# Mutating a nanobody against a PNKP phosphatase domain

The binder covers a patch of helices, strands and loops on the target, where acidic side chains lie beside aromatic and aliphatic ones. The target is a polynucleotide kinase PNKP phosphatase domain-containing protein from *Methylophaga aminisulfidivorans*, possibly just one domain of it, and the binder is a 124-residue nanobody.

Target sequence: MTDKPLYIFDIDGTLANIEHRLHFIKSEKQDWESFNKECFYDQPYKDICFLAMSLMMSSDVYFFTGRMDKPEDEVRINTWKWLERNLNSYIDEERLVMRANSDYRPDDIVKEEMYKNMLQEDKDRLICVFDDRQRVVDMWRSIGVRCLQVKEGDY

Starting nanobody: QVQLVESVGGLVQPGDSLRLSCAASGPTANVARMAWFRQVPGKEREFVSHIKKLGTTAYADSVEGRFTISRDSAKRTVYLQMNTLAPEDTAAYYCAALPFPRFRTRSPSSYDSWGQGTLVTVSS

Modelled complex:
Amino acid sequence: MTDKPLYIFDIDGTLANIEHRLHFIKSEKQDWESFNKECFYDQPYKDICFLAMSLMMSSDVYFFTGRMDKPEDEVRINTWKWLERNLNSYIDEERLVMRANSDYRPDDIVKEEMYKNMLQEDKDRLICVFDDRQRVVDMWRSIGVRCLQVKEGDY
Amino acid sequence: QVQLVESVGGLVQPGDSLRLSCAASGPTANVARMAWFRQVPGKEREFVSHIKKLGTTAYADSVEGRFTISRDSAKRTVYLQMNTLAPEDTAAYYCAALPFPRFRTRSPSSYDSWGQGTLVTVSS
Repeated sequence: MTDKPLYIFDIDGTLANIEHRLHFIKSEKQDWESFNKECFYDQPYKDICFLAMSLMMSSDVYFFTGRMDKPEDEVRINTWKWLERNLNSYIDEERLVMRANSDYRPDDIVKEEMYKNMLQEDKDRLICVFDDRQRVVDMWRSIGVRCLQVKEGDY
Repeated sequence: QVQLVESVGGLVQPGDSLRLSCAASGPTANVARMAWFRQVPGKEREFVSHIKKLGTTAYADSVEGRFTISRDSAKRTVYLQMNTLAPEDTAAYYCAALPFPRFRTRSPSSYDSWGQGTLVTVSS
């Protein structure tokens, strides 16, 4: 049994700024392949990344993301590499939990399922979750988990 | 529930090779980790090898250098190539799946899904 605190971080809009690649899917002809493949080049939100790095020194950290684990677009490998680079740390690839390929359900449903799949001992040591999307923040709070919203939500 | 089906094992001679396969099906096509365990009668299941989603592998000391785990993600199948087999490798071999990653993962109790097992006998 581990007594270490546990934290969960979202990626898009929490650790990673995805604005640079939105044009791929907002154009008349959507280019999801490029959108997905460009996730390696997301700029970090340096303040939240620094917080995550600080917590990783003494705590366990999961990264829960709505990014779809689509192997042909290399989303998982590029997300994992991005985390290691921007958190300046070796990260076990299994700390990264992603939306399954072809799972199109809303983010809050997907992330609630990720939580339900955690071992009870890990749920018991979870201190809080960091996320930016109001729908997801509301889901965490509705199931009794403290969620720190890292951006002001207008939703 | 993830369903796991191992290939048929076999009876082989010392020094022979054998390849086992394990096909995964069901609701968790994105299984985080696949593993092989083995069990000799009267003993607990012991870790043999695992492969993580991005391809990182690990092996028990007793098989490292002789066994190789690999995966064909398109077929949702994991393989165990067993080379230089010896009588002490005689066991029931079990495929296991871990659909959600956990912090401690070499114990049989960490795995949620198991195959039925397949017997490998290396004649003495």

Numbering is sequential along each chain, with no antibody scheme. All structures and effects on binding are computational predictions, not measurements. Each mutant is compared with the parent sequence, the best design so far.

## Pro99Tyr

Pro99Tyr is predicted to enhance binding. Neither side chain at this CDR3 position holds a steady target contact, but backbone hydrogen bonds appear from binder Thr56 to target Glu93 and from binder Arg102 to target Arg95. The benefit may be indirect, through loop shape. Tyr99 is carried forward.

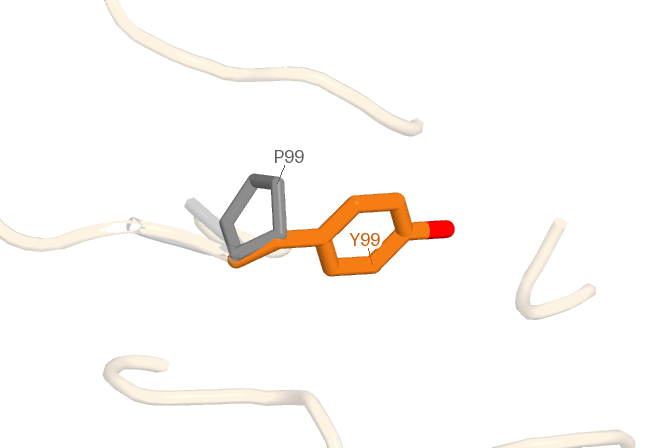
Pro99Tyr, with no target residue near enough to draw; close-ups show old side chains in gray, new ones in orange and target residues in blue. These views use one predicted model apiece and draw its polar contacts as dashes; only those that persist from model to model count as bonds in the text.

## Arg33Tyr/Thr56Asn/Arg102Met

In this mutant, the modeled interaction is greatly weakened, and no reliable pose emerges. In the parent, Arg33 of CDR1 forms a salt bridge with target Glu94, Thr56 of CDR2 hydrogen-bonds to Glu93, and Arg102 of CDR3 contacts Arg95 and Leu119. Losing two positive charges may be costly on this acidic surface.

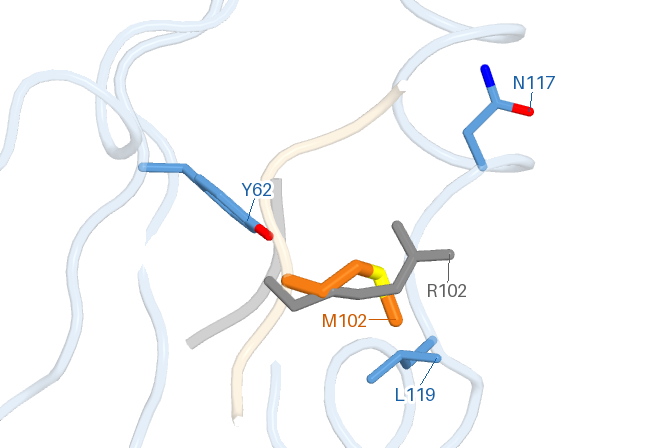
Arg102Met overlaid on the parent's pose, with target Tyr62, Asn117 and Leu119.

## Lys52Pro/Leu54Val/Pro101Leu

Predicted affinity falls sharply, leaving the binder's placement uncertain. Proline cannot replace the salt bridge from CDR2's Lys52 to target Asp92. Valine has less reach than Leu54, which rests against target Arg76, Ile77, Trp80 and Glu93. The share owed to Pro101, whose backbone bonds to target Tyr62, is unknown.

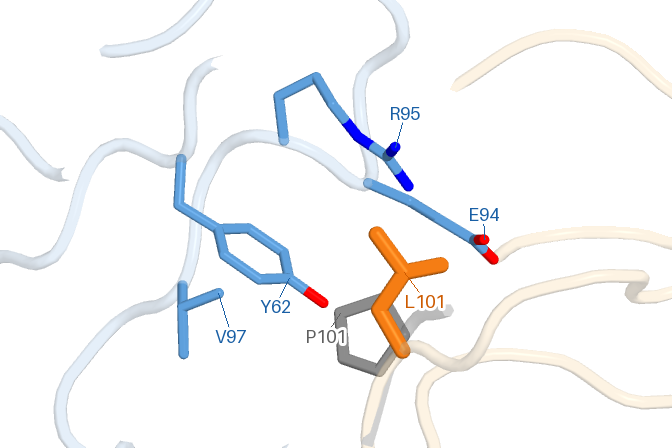
Pro101Leu overlaid on the parent's pose, with target Tyr62, Glu94, Arg95 and Val97.

## Lys52Glu/Lys53Arg/Leu54Lys

With these mutations, the binder is expected to bind far worse, and it finds no dependable pose. Arg53 keeps the charge that pairs Lys53 with target Asp69. However, Glu52 would face the like-charged target Asp92, and Lys54 would bring a positive charge near Arg76, so repulsion is a plausible cause.

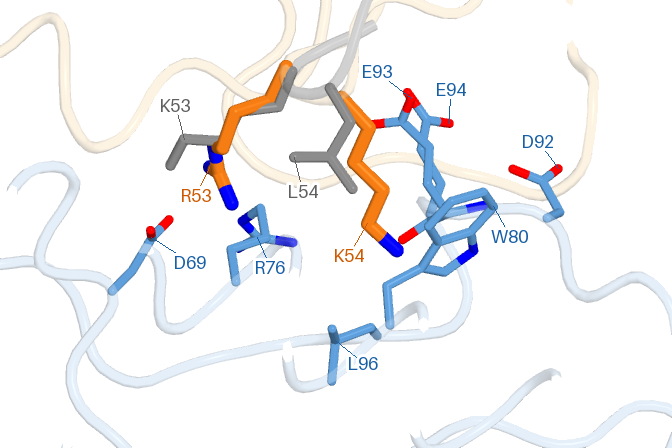
Leu54Lys and Lys53Arg overlaid on the parent's pose, with target Asp69, Arg76, Trp80 and Glu93.

## Asn30Ile/Leu98Ala/Phe100Leu

Computed affinity is higher than the parent's. Asn30 only grazes target Ala100, and Ile30 has no lasting contact, nor does position 98 in either form. Phe100 spans target Tyr62, Phe64, Val97, Met114, Asn117 and Met118, whereas Leu100 touches only Asn117.

Elsewhere, binder Thr56 gains target Trp80, Pro101 gains Val97, and Arg102 makes a backbone hydrogen bond to Glu94. Smaller CDR3 side chains may let neighbors settle closer, though no mutation is isolated. All three are kept.

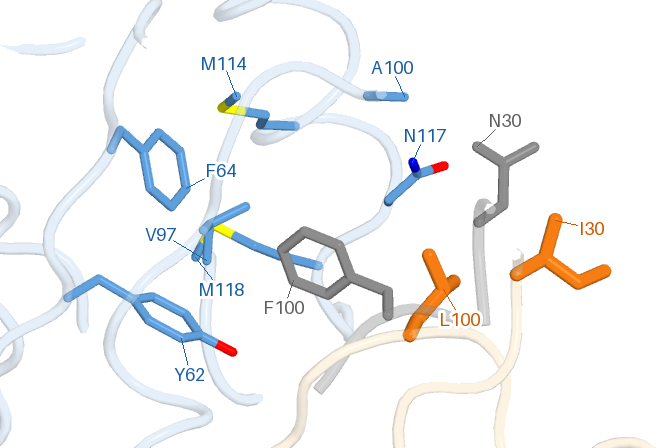
Phe100Leu and Asn30Ile, with target Phe64, Val97, Ala100, Met114 and Asn117.

## Ala32His/Pro101Tyr/Phe103Trp

This combination appears to impair predicted binding severely, with no trustworthy pose. In the parent, Ala32 brushes target Glu94, Pro101 lies against Glu94 and Val97, and Phe103 meets Leu6, Asp60, Tyr62, Arg95 and Asp122. Enlarging all three may crowd the interface.

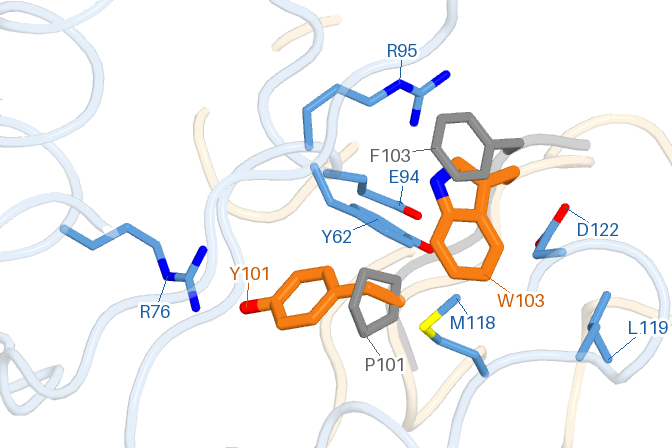
Phe103Trp and Pro101Tyr overlaid on the parent's pose, with target Tyr62, Glu94, Arg95 and Asp122.

## Arg33Trp/Leu54Asn/Thr105Ser

The modeled interaction is much weaker, and the binder cannot be placed with confidence. Tryptophan cannot reproduce Arg33's salt bridge to target Glu94, and polar Asn54 probably suits target Ile77 and Trp80 poorly. Thr105 only skims Glu94, making its replacement a less likely cause.

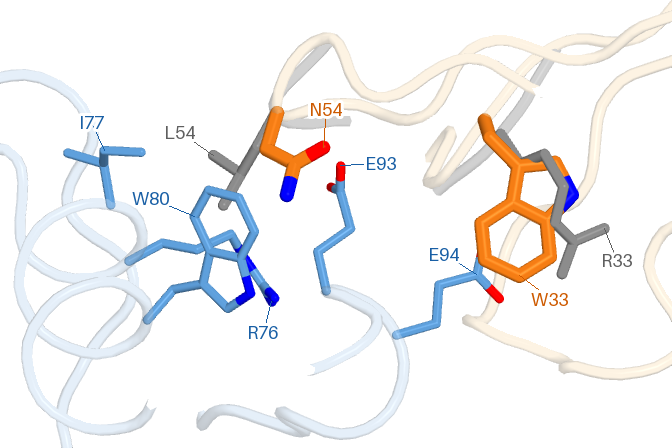
Leu54Asn and Arg33Trp overlaid on the parent's pose, with target Ile77, Trp80 and Glu94.

## Lys52Asn/Leu54Arg/Gly55Glu

Predicted affinity drops steeply, and the pose is unresolved. Asn52 lacks the charge to pair with target Asp92, and Arg54 replaces a hydrophobic contact with a cation near Arg76. Glu55 adds an acid where glycine just reaches target Glu93. Any of these could contribute.

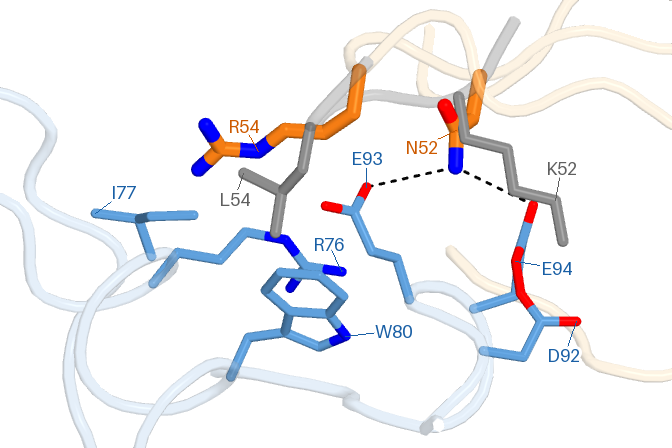
Leu54Arg and Lys52Asn, with target Arg76, Trp80, Asp92 and Glu93.

## Thr56Glu/Pro101Phe/Arg104Glu

This mutant is expected to bind much worse, and its placement is unreliable. Glu56 puts an acid where threonine hydrogen-bonds to target Glu93, while Glu104 reverses the charge that pairs with target Glu121. Repulsion could explain the result whatever Phe101 does near target Tyr62.

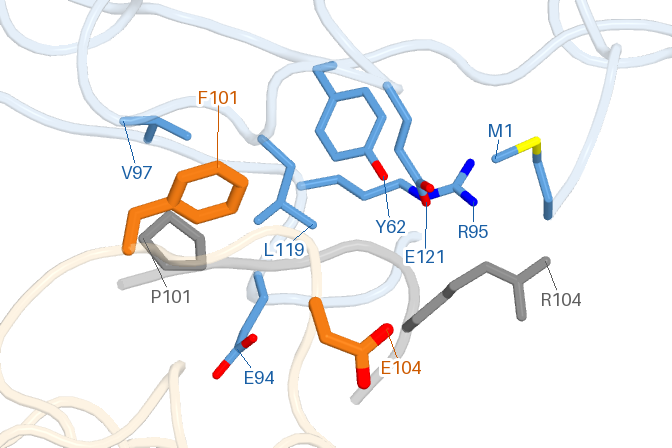
Pro101Phe and Arg104Glu, with target Tyr62, Glu94, Val97 and Glu121.

## Pro101Phe/Phe103Arg/Asp112Ala

Predicted affinity is higher, and the pose shifts. Phe101 keeps the backbone hydrogen bond to target Tyr62 and trades proline's Val97 contact for packing against Tyr62, Asp92 and Arg95, retaining Glu94. Arg103 gives up phenylalanine's contacts, and Ala112 grazes target Leu119, where aspartate had no stable partner.

CDR1 now engages a target helix: Pro27 meets Glu113 and Asn117, while Ala29 meets Met114. Binder Lys53 loses its bonds to target Asp69 and Glu93, and Thr56 leaves Trp80. Since Pro101Phe also occurs in the preceding mutant, its value may depend on its companions. All three mutations join the parent sequence.

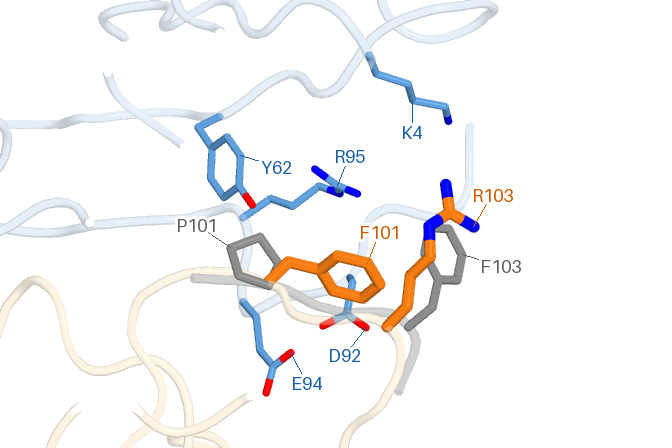
Pro101Phe and Phe103Arg, with the old binder overlaid on the new pose, beside target Tyr62, Asp92, Glu94 and Arg95.

## Leu100Phe

Alone, this reversion is predicted to impair binding greatly. Leu100 now sits against target Tyr62, Met118 and Asp122, whereas phenylalanine touches Asn117 and Met118. Binder Lys53 regains target Asp69, but Pro27 and Ala29 lose the helix. The larger ring seems incompatible with the shifted pose.

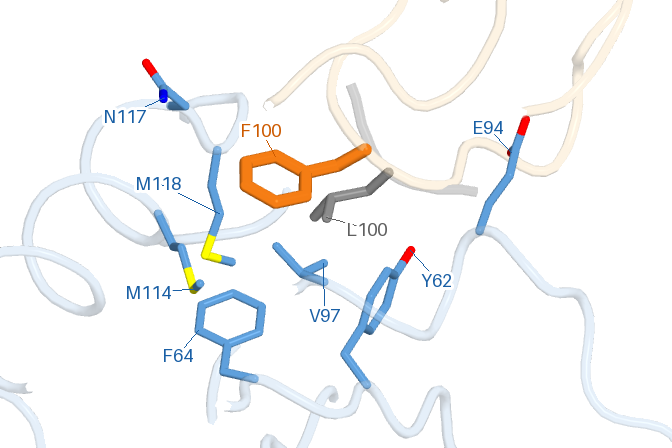
Leu100Phe, with target Tyr62, Met114, Asn117 and Met118.

## Ile30Ser/Gly55Asn/Phe101Trp

The computed interaction is far weaker, with no credible pose. In the parent, Ile30 now lies against target Met114 and Asn117, which small, polar serine would cover poorly. Tryptophan may overfill Phe101's site by target Tyr62 and Arg95. Gly55 has no persistent contact to lose.

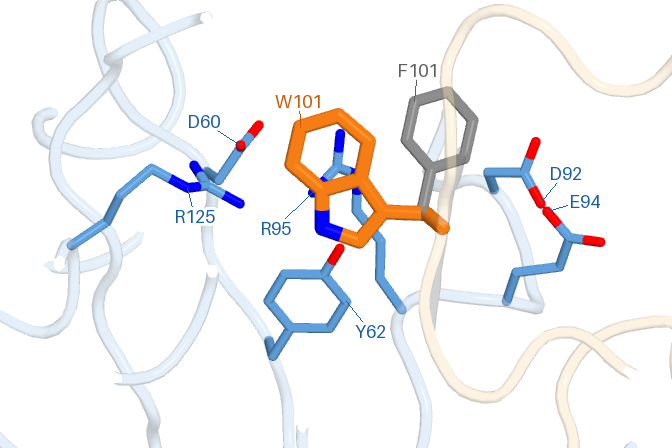
Phe101Trp overlaid on the parent's pose, with target Tyr62, Asp92, Glu94 and Arg95.

## Ile30Thr/Lys53Tyr/Arg103Gln

Modeled affinity decreases greatly. Thr30 leaves target Met114 and Asn117 to touch Ala100 and hydrogen-bond to the Met98 backbone. Tyr53 keeps lysine's packing on target Arg76 and bonds to Asp69, while position 103 stays unengaged. The new bonds apparently fail to offset lost packing, including binder Pro27 on target Asn117 and Ala29 on Met114.

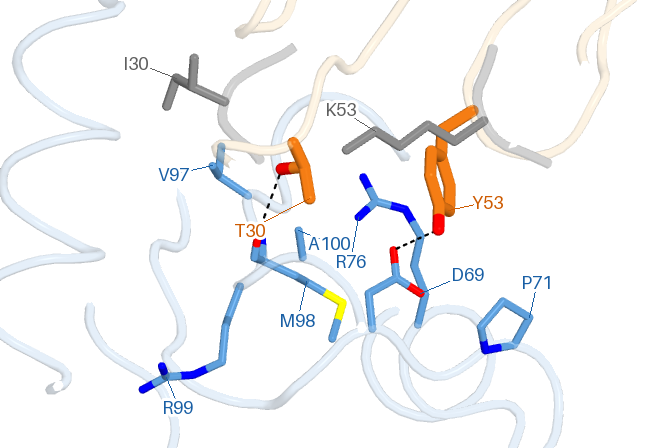
Ile30Thr and Lys53Tyr, with the old binder overlaid on the new pose, beside target Asp69, Arg76, Met98 and Ala100.

## Arg33Lys/Leu100Asn/Arg102Asn

Binding is expected to be far worse, and no convincing pose forms. Lys33 keeps its charge but may not match arginine's fit against target Glu94. Asn100 puts a polar group where leucine meets target Tyr62 and Met118, and Asn102 cannot maintain arginine's salt bridge with Asp122.

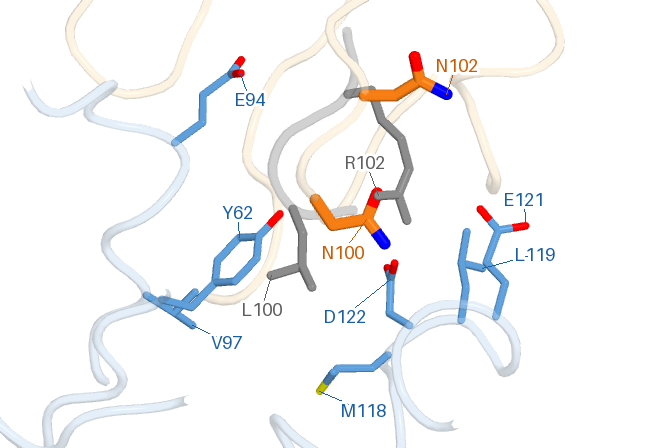
Arg102Asn and Leu100Asn overlaid on the parent's pose, with target Tyr62, Met118 and Asp122.

## Thr56Glu/Leu100Phe/Arg106Val

Predicted affinity is much lower. Positions 56 and 106 make no steady contact before or after. Phe100 spreads over target Tyr62, Phe64, Val97, Asn117 and Met118, and binder Lys53 recovers its bonds to Asp69 and Glu93. Yet Pro27 and Ala29 again lose the helix, as with Leu100Phe alone, suggesting that this mutation is enough to explain the drop.

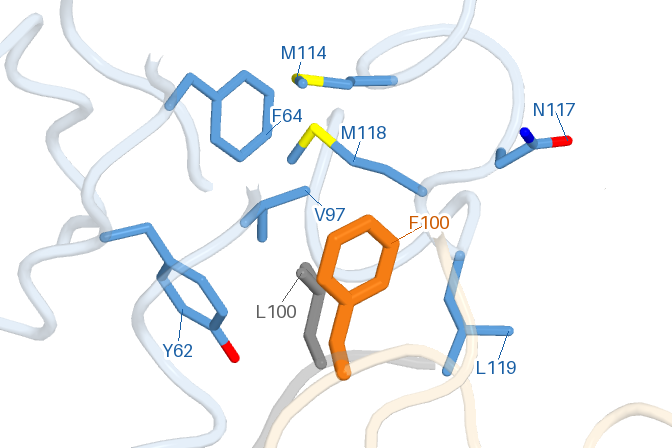
Leu100Phe, with target Tyr62, Phe64, Val97, Asn117 and Met118.

## Ala32Gly

Ala32Gly appears to impair modeled binding severely. Alanine presses against target Glu94, which glycine scarcely reaches. Binder Arg102 gains target Leu119, but Pro27 and Ala29 lose their helix contacts. The methyl group may hold CDR1 in place, through packing or by limiting backbone flexibility.

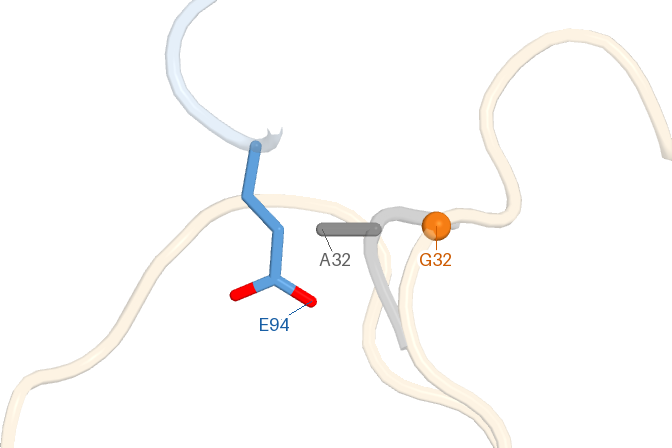
Ala32Gly, with target Glu94.

## The final design

The best design is Asn30Ile/Leu98Ala/Pro99Tyr/Phe100Leu/Pro101Phe/Phe103Arg/Asp112Ala. It is predicted to bind far better than the starting nanobody, with a confidently modeled interface.

Final sequence: QVQLVESVGGLVQPGDSLRLSCAASGPTAIVARMAWFRQVPGKEREFVSHIKKLGTTAYADSVEGRFTISRDSAKRTVYLQMNTLAPEDTAAYYCAAAYLFRRRTRSPSSYASWGQGTLVTVSS

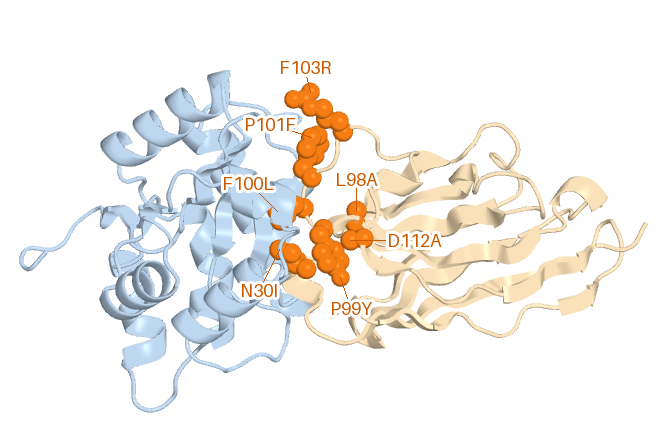
The whole final complex, with the target in pale blue, the binder in pale orange and the mutated side chains as orange spheres.

## What this target wants

The predictions favor positive binder side chains facing the target's acids: Arg33 at Glu94, Lys52 at Asp92 and Arg102 at Asp122. They also favor hydrophobic ones, with Leu54 against target Ile77 and Trp80, Leu100 against Tyr62 and Met118, and Phe101 beside Tyr62 and Arg95. In CDR1, Pro27, Ala29 and Ile30 supply compact nonpolar packing along the target helix bearing Glu113, Met114 and Asn117.

Single mutations give the firmest evidence, favoring tyrosine over proline at binder position 99 and, in the final pose, leucine over phenylalanine at 100 and alanine over glycine at 32. Combined mutations argue more tentatively against removing the salt-bridging charges, adding acids near target acids, or placing polar residues at 30, 54 or 100. Broader contact at one position is not favored when it comes with the loss of CDR1's hold on the helix.